The target is a CoA-binding domain-containing protein: MADDIEWILNNSRKIAVVGISDKPDRDSYRVAKYLSDNGYEIIPVNPMIQEWNGKKAYPDILSIPESIDVVDVFRKPDAVPEIVNQAISKRVKAIWLQEGIEHPDSEKRAMANGLRVVSNRCMMKEHRKLHRK

The starting nanobody, numbered sequentially rather than by an antibody scheme: QVQLQESGGGLVQAGGSLRLSCAASGNTSSIIDMGWYRQAPGKEREFVAGIYKGRLYYADSVKGRFTISRDNAKNTVYLQMNSLKPEDTAVYYCAALLSTGGGMYWGQGTQVTVSS

The predicted pose of the binder on its target:
């Protein structure tokens, strides 16, 4: 559990960002931009936008035709159960619920299916912590 | 609980075709996703194709060559594999995800070998 943050940050390349915004002043945009600038491949997921930073946006996880290492979630907790089901079906390696986002039953379900789970944490802040040591 | 039985694997020449079948039994009314996964020697199991709540979806590596379909009356999914390549050689597993409770249920796997 404590090792999952470091493992995910060190062993992931493709990050599907669910609930990503195309507005630069939103946290989901800022975190995704930070991760992109630090070598991660961002796959934008939001049915309300066509692209993000020149990359095609997808309406959901299942519509992504390639493998996904991490699902990074910027959606309200009541959206988490469906996101977890799709993440399990896609056989992603990890699900990351951003700050303020928790859904204990869905987190347990994801872990039972072999996914690493981080909740209520910011990927950007945790990446910064790792690199300041 | 759900039990899954695959069939239809075998040896085929590159460019050929195979059709895999997966029959589900048990608590089949709770299935929200059925699909196919594969594992080549020394590699991790990867997604191939699935049917999630009636919606078909495919991995990029098989799109256009493989077709998944379902016979609802028989609780059976099929994988039609055309234009097979040596890179498609793997054990193919059927899997099902239930709407509640446990996780993925897996079949025993069926070997597909594509010779050059």
């Amino acid at each position: 559990m404590a090792d999952d943050i470091e493992w995910i940050l060190n062993n992931s390349r493709k990050i599907a960002v669910v609930g990503i915004s195309d507005k630069p002043d939103r946290d989901s945009y800022r975190v995704a931009k930070y991760l992109s600038d630090n070598g991660y491949e961002i796959i934008p997921v939001n049915p309300m936008i066509q692209e993000w930073n020149g990359k095609k946006a997808y309406p959901d996880i299942l519509s992504i035709p390639e493998s996904i290492d991490v699902v990074d979630v910027f959606r309200k907790p009541d959206a988490v159960p469906e996101i977890v089901n799709q993440a399990i079906s896609k056989r992603v390696k990890a699900i990351w619920l951003q700050e303020g986002i928790e859904h204990p039953d869905s987190e347990k379900r994801a872990m039972a299916n072999g996914l690493r789970v981080v909740s209520n944490r910011c990927m950007m802040k945790e990446h910064r912590k790792l690199h300041r040591k | 609980q759900v039990q899954l039985q695959e069939s239809g694997g075998g040896l085929v020449q590159a460019g050929g075709s195979l059709r895999l079948s997966c029959a589900a039994s048990g608590n089949t009314s709770s299935i929200i996703d059925m699909g196919w996964y594969r594992q080549a020697p020394g590699k991790e199991r990867e997604f191939v194709a699935g049917i999630y709540k009636g919606r078909l979806y495919y991995a990029d590596s098989v799109k256009g060559r493989f077709t998944i379909s379902r016979d609802n009356a028989k609780n059976t999914v099929y994988l039609q594999m055309n234009s097979l390549k040596p890179e498609d050689t793997a054990v193919y597993y059927c899997a099902a995800l239930l709407s509640t409770g446990g996780g993925m249920y897996w079949g025993q796997g069926t070997q597909v070998t594509v010779s050059s």

All structures and binding effects described here are computed, not measured.

## Design 1: I32L and G54E

Binder I32 in CDR1 rests against target N85, while G54 in CDR2 has no steady partner. Do I32L and G54E favour or disfavour binding?

They are predicted to do neither, so the starting nanobody remains the baseline. L32 still meets target N85 and E54 finds no lasting contact, which probably explains the tie.

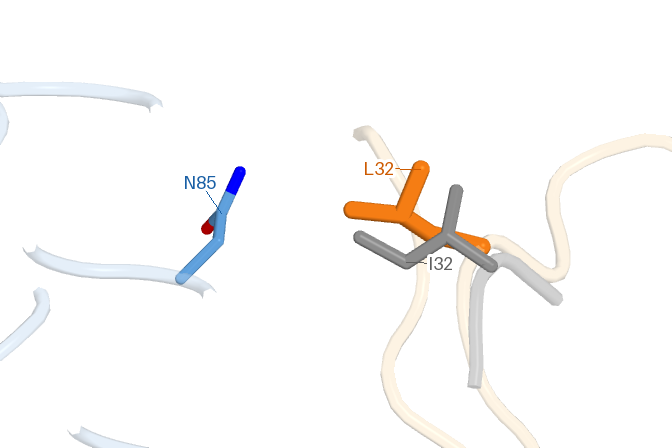
I32L beside target N85, with the old side chain gray, the new one orange and the target residue blue. Dashes in these pictures mark polar contacts in a single prediction; only those that persist from model to model count as bonds in the text.

## Design 2: Y57E and L97P

Binder Y57 in CDR2 lies against target L62, and L97 in CDR3 against target N85 and I88. Do Y57E and L97P help, hurt or make no difference?

They hurt predicted binding badly and are dropped. No reliable pose emerges. A charge beside target L62 may be costly, and proline may distort CDR3, but the effects cannot be separated.

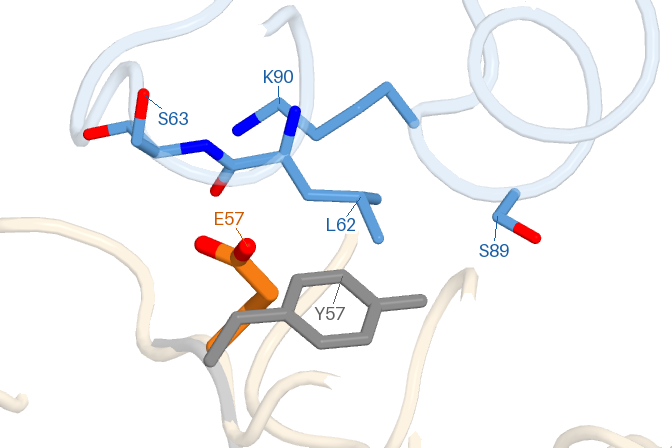
Y57E laid onto the earlier pose, near target L62, S63, S89 and K90.

## Design 3: L98I and M104S

In CDR3, the backbones of L98 and M104 hydrogen-bond to target R109 and N113 respectively, and M104 also touches target I88. Does a variant with L98I and M104S outperform the baseline?

It does in the prediction, and becomes the baseline. I98 keeps its backbone bond. S104 does too, and trades the contact with target I88 for hydrogen bonds to R91 and N113. These may outweigh the loss of a bond between binder D33 and target S89, though neither substitution is tested alone.

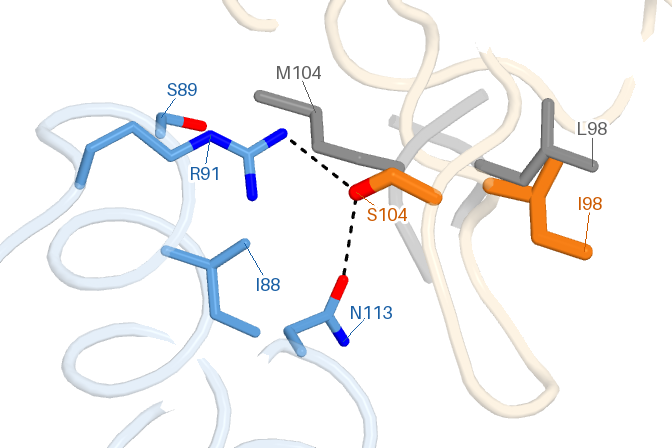
M104S and L98I with target I88, S89, R91 and N113.

## Design 4: D33L and I98Y

Binder D33 in CDR1 now only grazes target S89, and the I98 backbone bonds to target R109. Do D33L and I98Y raise or reduce affinity?

Predicted affinity falls sharply, so the baseline stands. The variant cannot be placed with confidence, leaving no contacts to show which substitution is responsible.

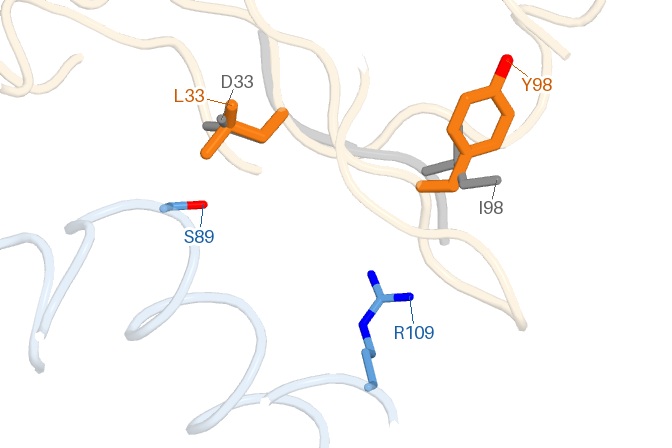
D33L and I98Y laid onto the earlier pose, near target S89 and R109.

## Design 5: D33L and S104M

Binder D33 brushes target S89, while S104 hydrogen-bonds to target R91 and N113. What is the expected outcome of D33L with S104M?

Predicted binding improves greatly, making this the baseline. L33 settles against target S89, and M104 regains target I88 while keeping its backbone bond. Framework R45 now engages target R91 and binder Y57 bonds to target D60, although binder L97 leaves target I88.

Leucine is plausibly easier to bury than a charged aspartate, though the restored methionine may share the credit. Suspicion for design 4 shifts towards the bulky Y98.

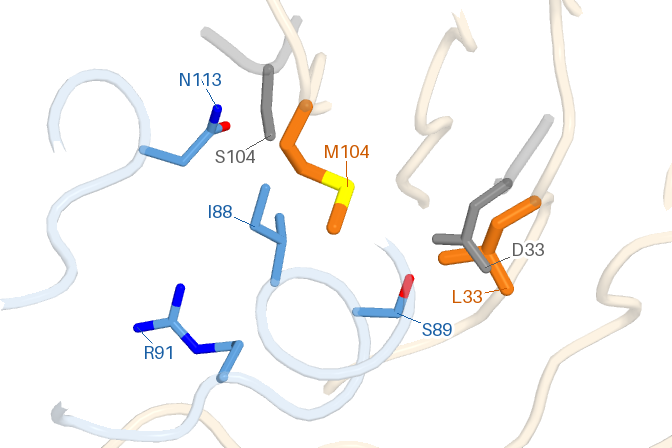
S104M and D33L with target I88, S89, R91 and N113.

## Design 6: I32F and Y52W

Binder I32 touches target N85. Y52 in CDR2 nestles among target L62, E82, N85 and Q86, hydrogen-bonding to E82. With I32F and Y52W, does binding match, exceed or fall short of the baseline?

It is predicted to fall far short, and both are discarded. F32 adds contact with target Q86, but W52 touches only target L62 and E82 and loses the hydrogen bond. The larger ring probably suits this site poorly, though F32 may contribute.

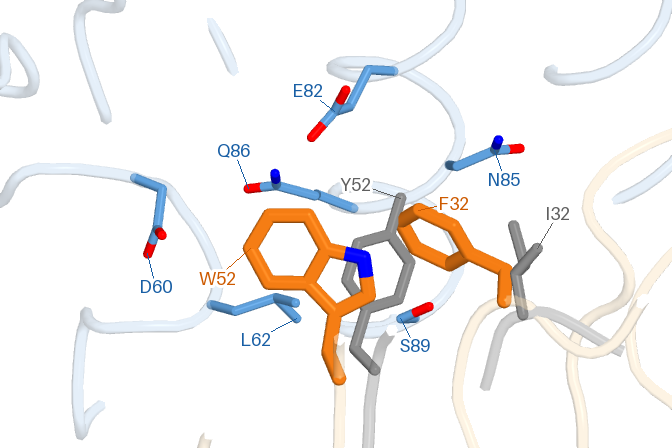
Y52W and I32F among target D60, L62, E82, N85, Q86 and S89.

## Design 7: L33M and Y52D

Binder L33 sits against target S89, and Y52 spans target L62, E82, N85 and Q86. Do L33M and Y52D favour or disfavour binding?

They strongly disfavour predicted binding and are not kept. The nanobody adopts a different pose, with M33 against target K108, M111 and A112, and D52 salt-bridged to target K108. Replacing a ring with a negative charge beside target E82 likely makes the original site unfavourable.

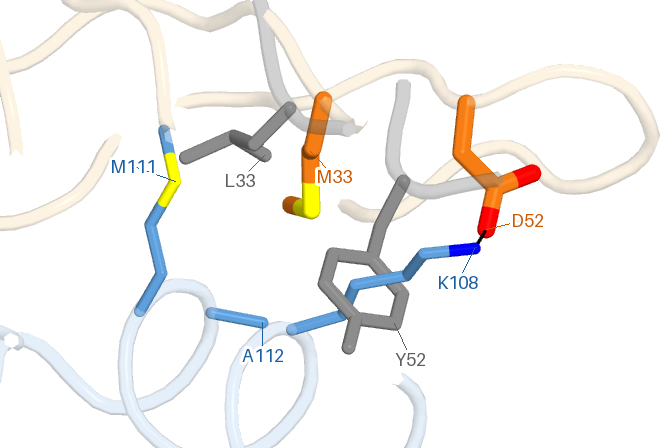
Y52D and L33M near target K108, M111 and A112, with the old binder laid onto the new pose.

## Design 8: I98L and S99D

In CDR3, the I98 backbone bonds to target R109, which binder S99 only skims. Are I98L and S99D helpful, harmful or neutral?

They are predicted to be neutral, and the baseline stays. L98 keeps the bond, as suits a backbone interaction, and binder L97 regains target I88. D99 remains at the edge of target R109, forming no salt bridge despite its charge.

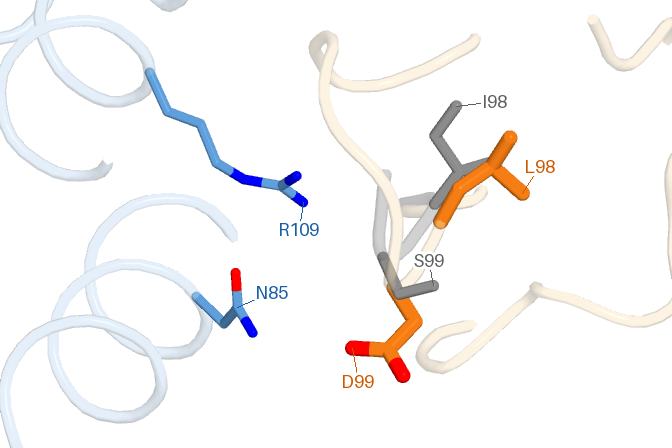
I98L and S99D with target N85 and R109.

## Design 9: I32M and I98V

Binder I32 leans on target N85, and I98 holds target R109 through its backbone. Does a variant with I32M and I98V outperform the baseline?

No, computed performance is on par, and neither is carried forward. Both contacts persist, suggesting that these positions accept modest changes among aliphatic side chains.

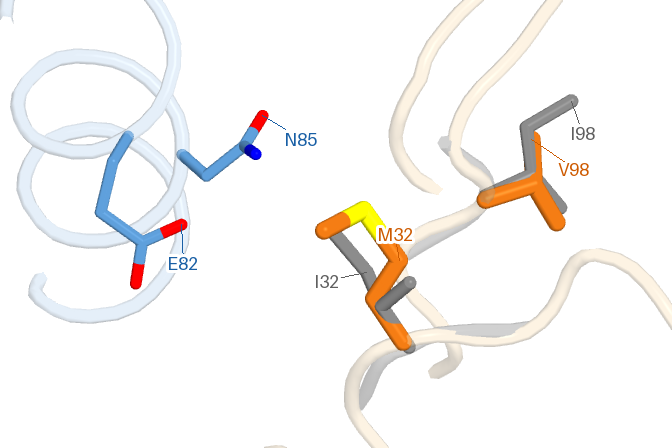
I32M and I98V with target E82 and N85.

## Design 10: I32L and G54E

In the current baseline, I32 still meets target N85 and G54 has no steady partner. Do I32L and G54E raise or reduce affinity here?

Predicted affinity holds steady, so the baseline stays. L32 only brushes target N85 and E54 remains unengaged, so close packing at position 32 appears dispensable.

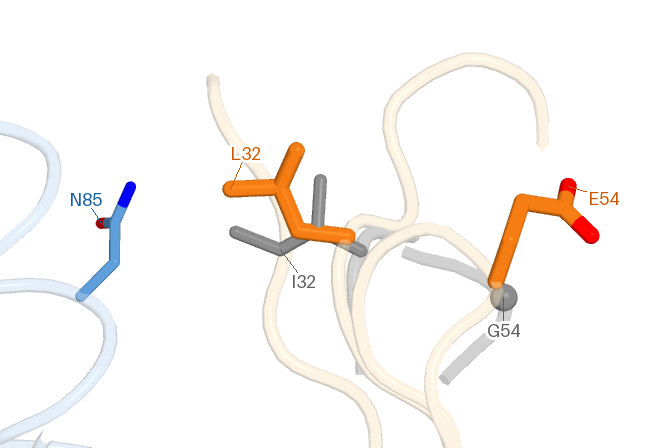
I32L and G54E with target N85.

## Design 11: L33I and G103S

Binder L33 rests on target S89, while G103 in CDR3 grazes target R109 and N113. What is the expected outcome of L33I with G103S?

Predicted binding diminishes, and the pair is dropped. I33 touches target N85 and S89, and S103 skims target N113. Some packing is gained elsewhere, but binder Y52 leaves target N85, and the backbone bonds to target R91 and R109 disappear. Isoleucine branches closer to the backbone than leucine and may nudge the interface out of alignment.

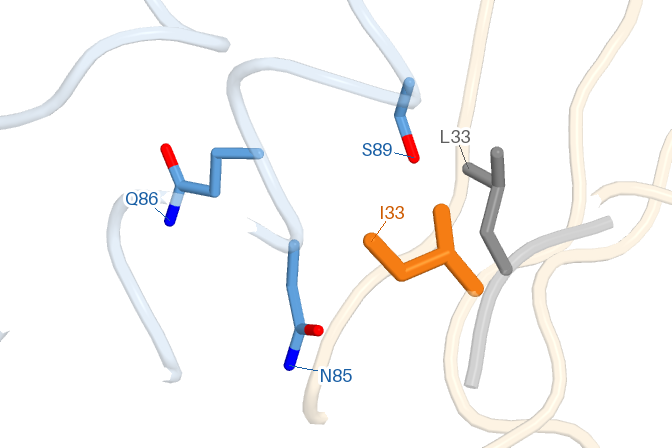
L33I beside target N85, Q86 and S89.

## Design 12: L33N and G101Y

Binder L33 contacts target S89, and G101 in CDR3 lightly touches target R109. With L33N and G101Y, does binding match, exceed or fall short of the baseline?

Modelled binding falls far short, so the baseline stands. N33 hydrogen-bonds to target S89, while Y101 finds no stable contact. The new bond may not repay the cost of stripping water from an amide, and losing glycine could also strain CDR3.

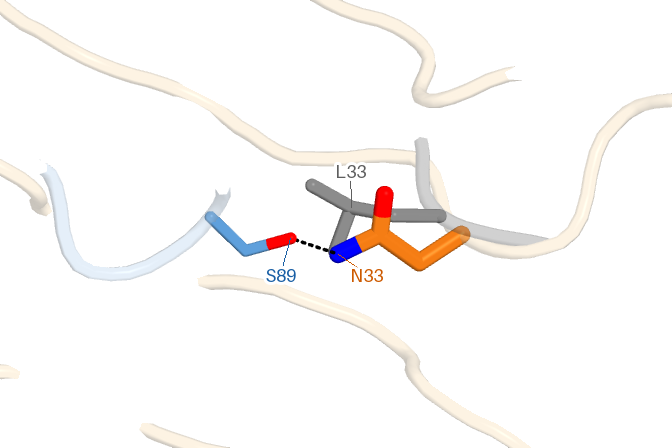
L33N beside target S89.

## Design 13: I32L and Y52Q

Binder I32 meets target N85, and the Y52 ring covers target L62, E82, N85 and Q86. Do I32L and Y52Q favour or disfavour binding?

They heavily disfavour predicted binding and are discarded. L32 grazes target N85 and R109. Q52 hydrogen-bonds to target E82 and Q86 but lacks the ring's packing, and binder K53 loses its salt bridge to target E82. Since I32L is tolerated in design 10, Y52Q is the likely cause.

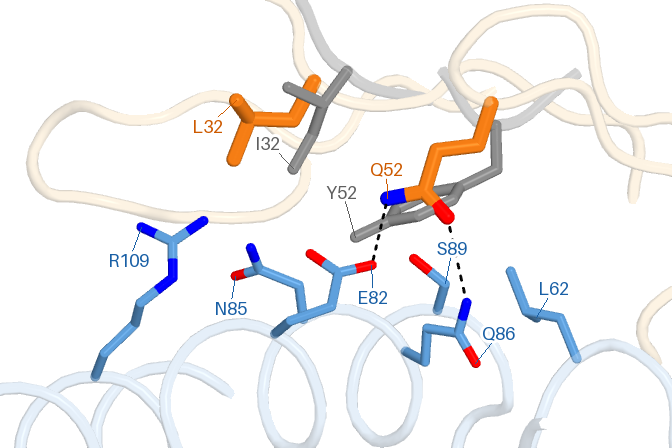
Y52Q and I32L among target L62, E82, N85, Q86, S89 and R109.

## Design 14: G54E and M104L

Binder G54 has no steady contact, while M104 lies on target I88 and bonds to target N113 through its backbone. Do G54E and M104L help, hurt or make no difference?

They make little predicted difference, and the baseline stays. E54 is again unengaged. L104 loses the backbone bond but still covers target I88. Binder F47 gains contact with target L62 and binder Y52 bonds to target N85, perhaps compensating.

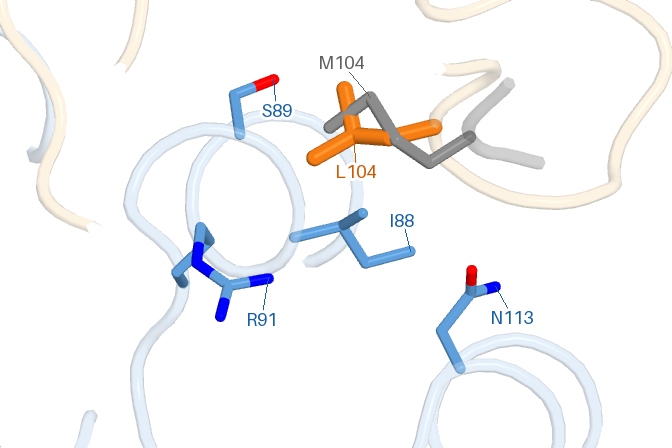
M104L with target I88, S89, R91 and N113.

## Design 15: L33M and Y57D

Binder L33 touches target S89. Y57 lies across target D60, L62 and S63, hydrogen-bonding to that aspartate. Does a variant with L33M and Y57D outperform the baseline?

No, it is predicted to underperform and is dropped. M33 stays on target S89, but the pose shifts and D57 forms a salt bridge with target R91. Framework Y37 and R45 lose their hydrogen bonds to the target. Repulsion from target D60 may drive a move that costs more than the salt bridge returns.

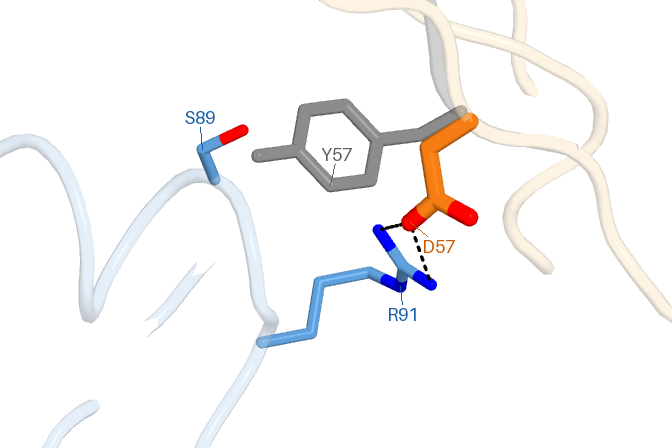
Y57D near target S89 and R91, with the old binder laid onto the new pose.

## Design 16: L33D and L56T

Binder L33 sits on target S89, while L56 in CDR2 makes no lasting target contact. Do L33D and L56T raise or reduce affinity?

Predicted affinity drops steeply, and neither is kept. No dependable pose emerges. Restoring a charge at position 33 plausibly hurts, but the starting nanobody docks with D33, so L56T may matter too.

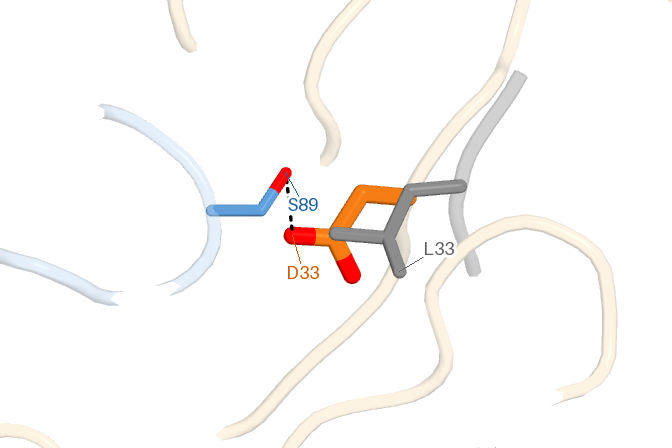
L33D beside target S89.

## Design 17: K53G and I98L

Binder K53 in CDR2 forms a salt bridge with target E82, and the I98 backbone bonds to target R109. What is the expected outcome of K53G with I98L?

Much weaker binding is predicted, so the baseline stands. The pose is uncertain, but I98L is tolerated in design 8, which points to K53G. Glycine removes the charge pair and may loosen CDR2.

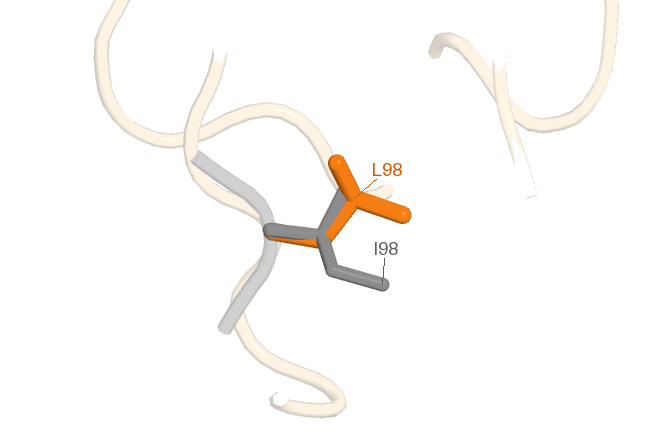
I98L laid onto the earlier pose, with no target residue close enough to draw.

## Design 18: I32V and G103M

Binder I32 rests on target N85, and G103 skims target R109 and N113. With I32V and G103M, does binding match, exceed or fall short of the baseline?

Predicted binding roughly matches it, and the baseline stays. V32 only brushes target N85, M103 grazes target N113, and binder F47 gains contact with target L62. Position 103 seems to have room for a side chain, making L33I the likelier problem in design 11.

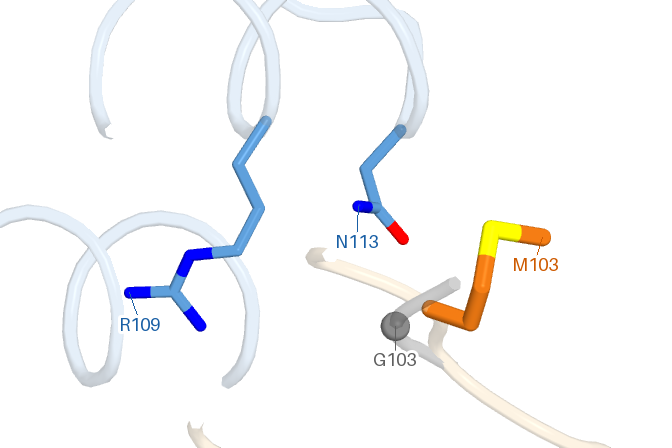
G103M near target R109 and N113.

## What does this target want from a binder?

Design 5 is the best overall. It differs from the start by D33L and L98I, has a confidently modelled interface and is predicted to bind far better.

Its sequence is: QVQLQESGGGLVQAGGSLRLSCAASGNTSSIILMGWYRQAPGKEREFVAGIYKGRLYYADSVKGRFTISRDNAKNTVYLQMNSLKPEDTAVYYCAALISTGGGMYWGQGTQVTVSS

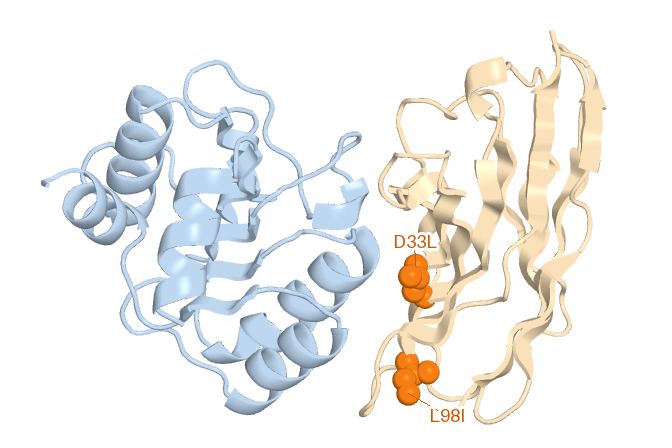
The final complex, with the target pale blue, the binder pale orange and side chains that differ from the start as orange spheres.

The predictions favour a binder that covers the target's helical surface from E82 to S89, along with nearby L62. In CDR2, they favour tyrosine at 52 for broad packing and a hydrogen bond to target E82, lysine at 53 to pair with that glutamate, and tyrosine at 57 across target D60, L62 and S63. At 33 they favour leucine against target S89. Every replacement for it fares worse, though always alongside a second substitution.

Framework Y37, R45 and W106 hold the target loop at R91. CDR3 supplies backbone bonds to target R109 and N113, with methionine or leucine at 104 covering target I88. Binder positions 32 and 98 accept several aliphatic residues, and the changes tried at 54, 99 and 103 bring no predicted gain.

The predictions argue against acidic residues at binder positions 33, 52 and 57, against replacing Y52 or K53, and more tentatively against proline at 97 or tyrosine at 98. They favour keeping the tyrosines' packing over trading it for a new hydrogen bond or salt bridge.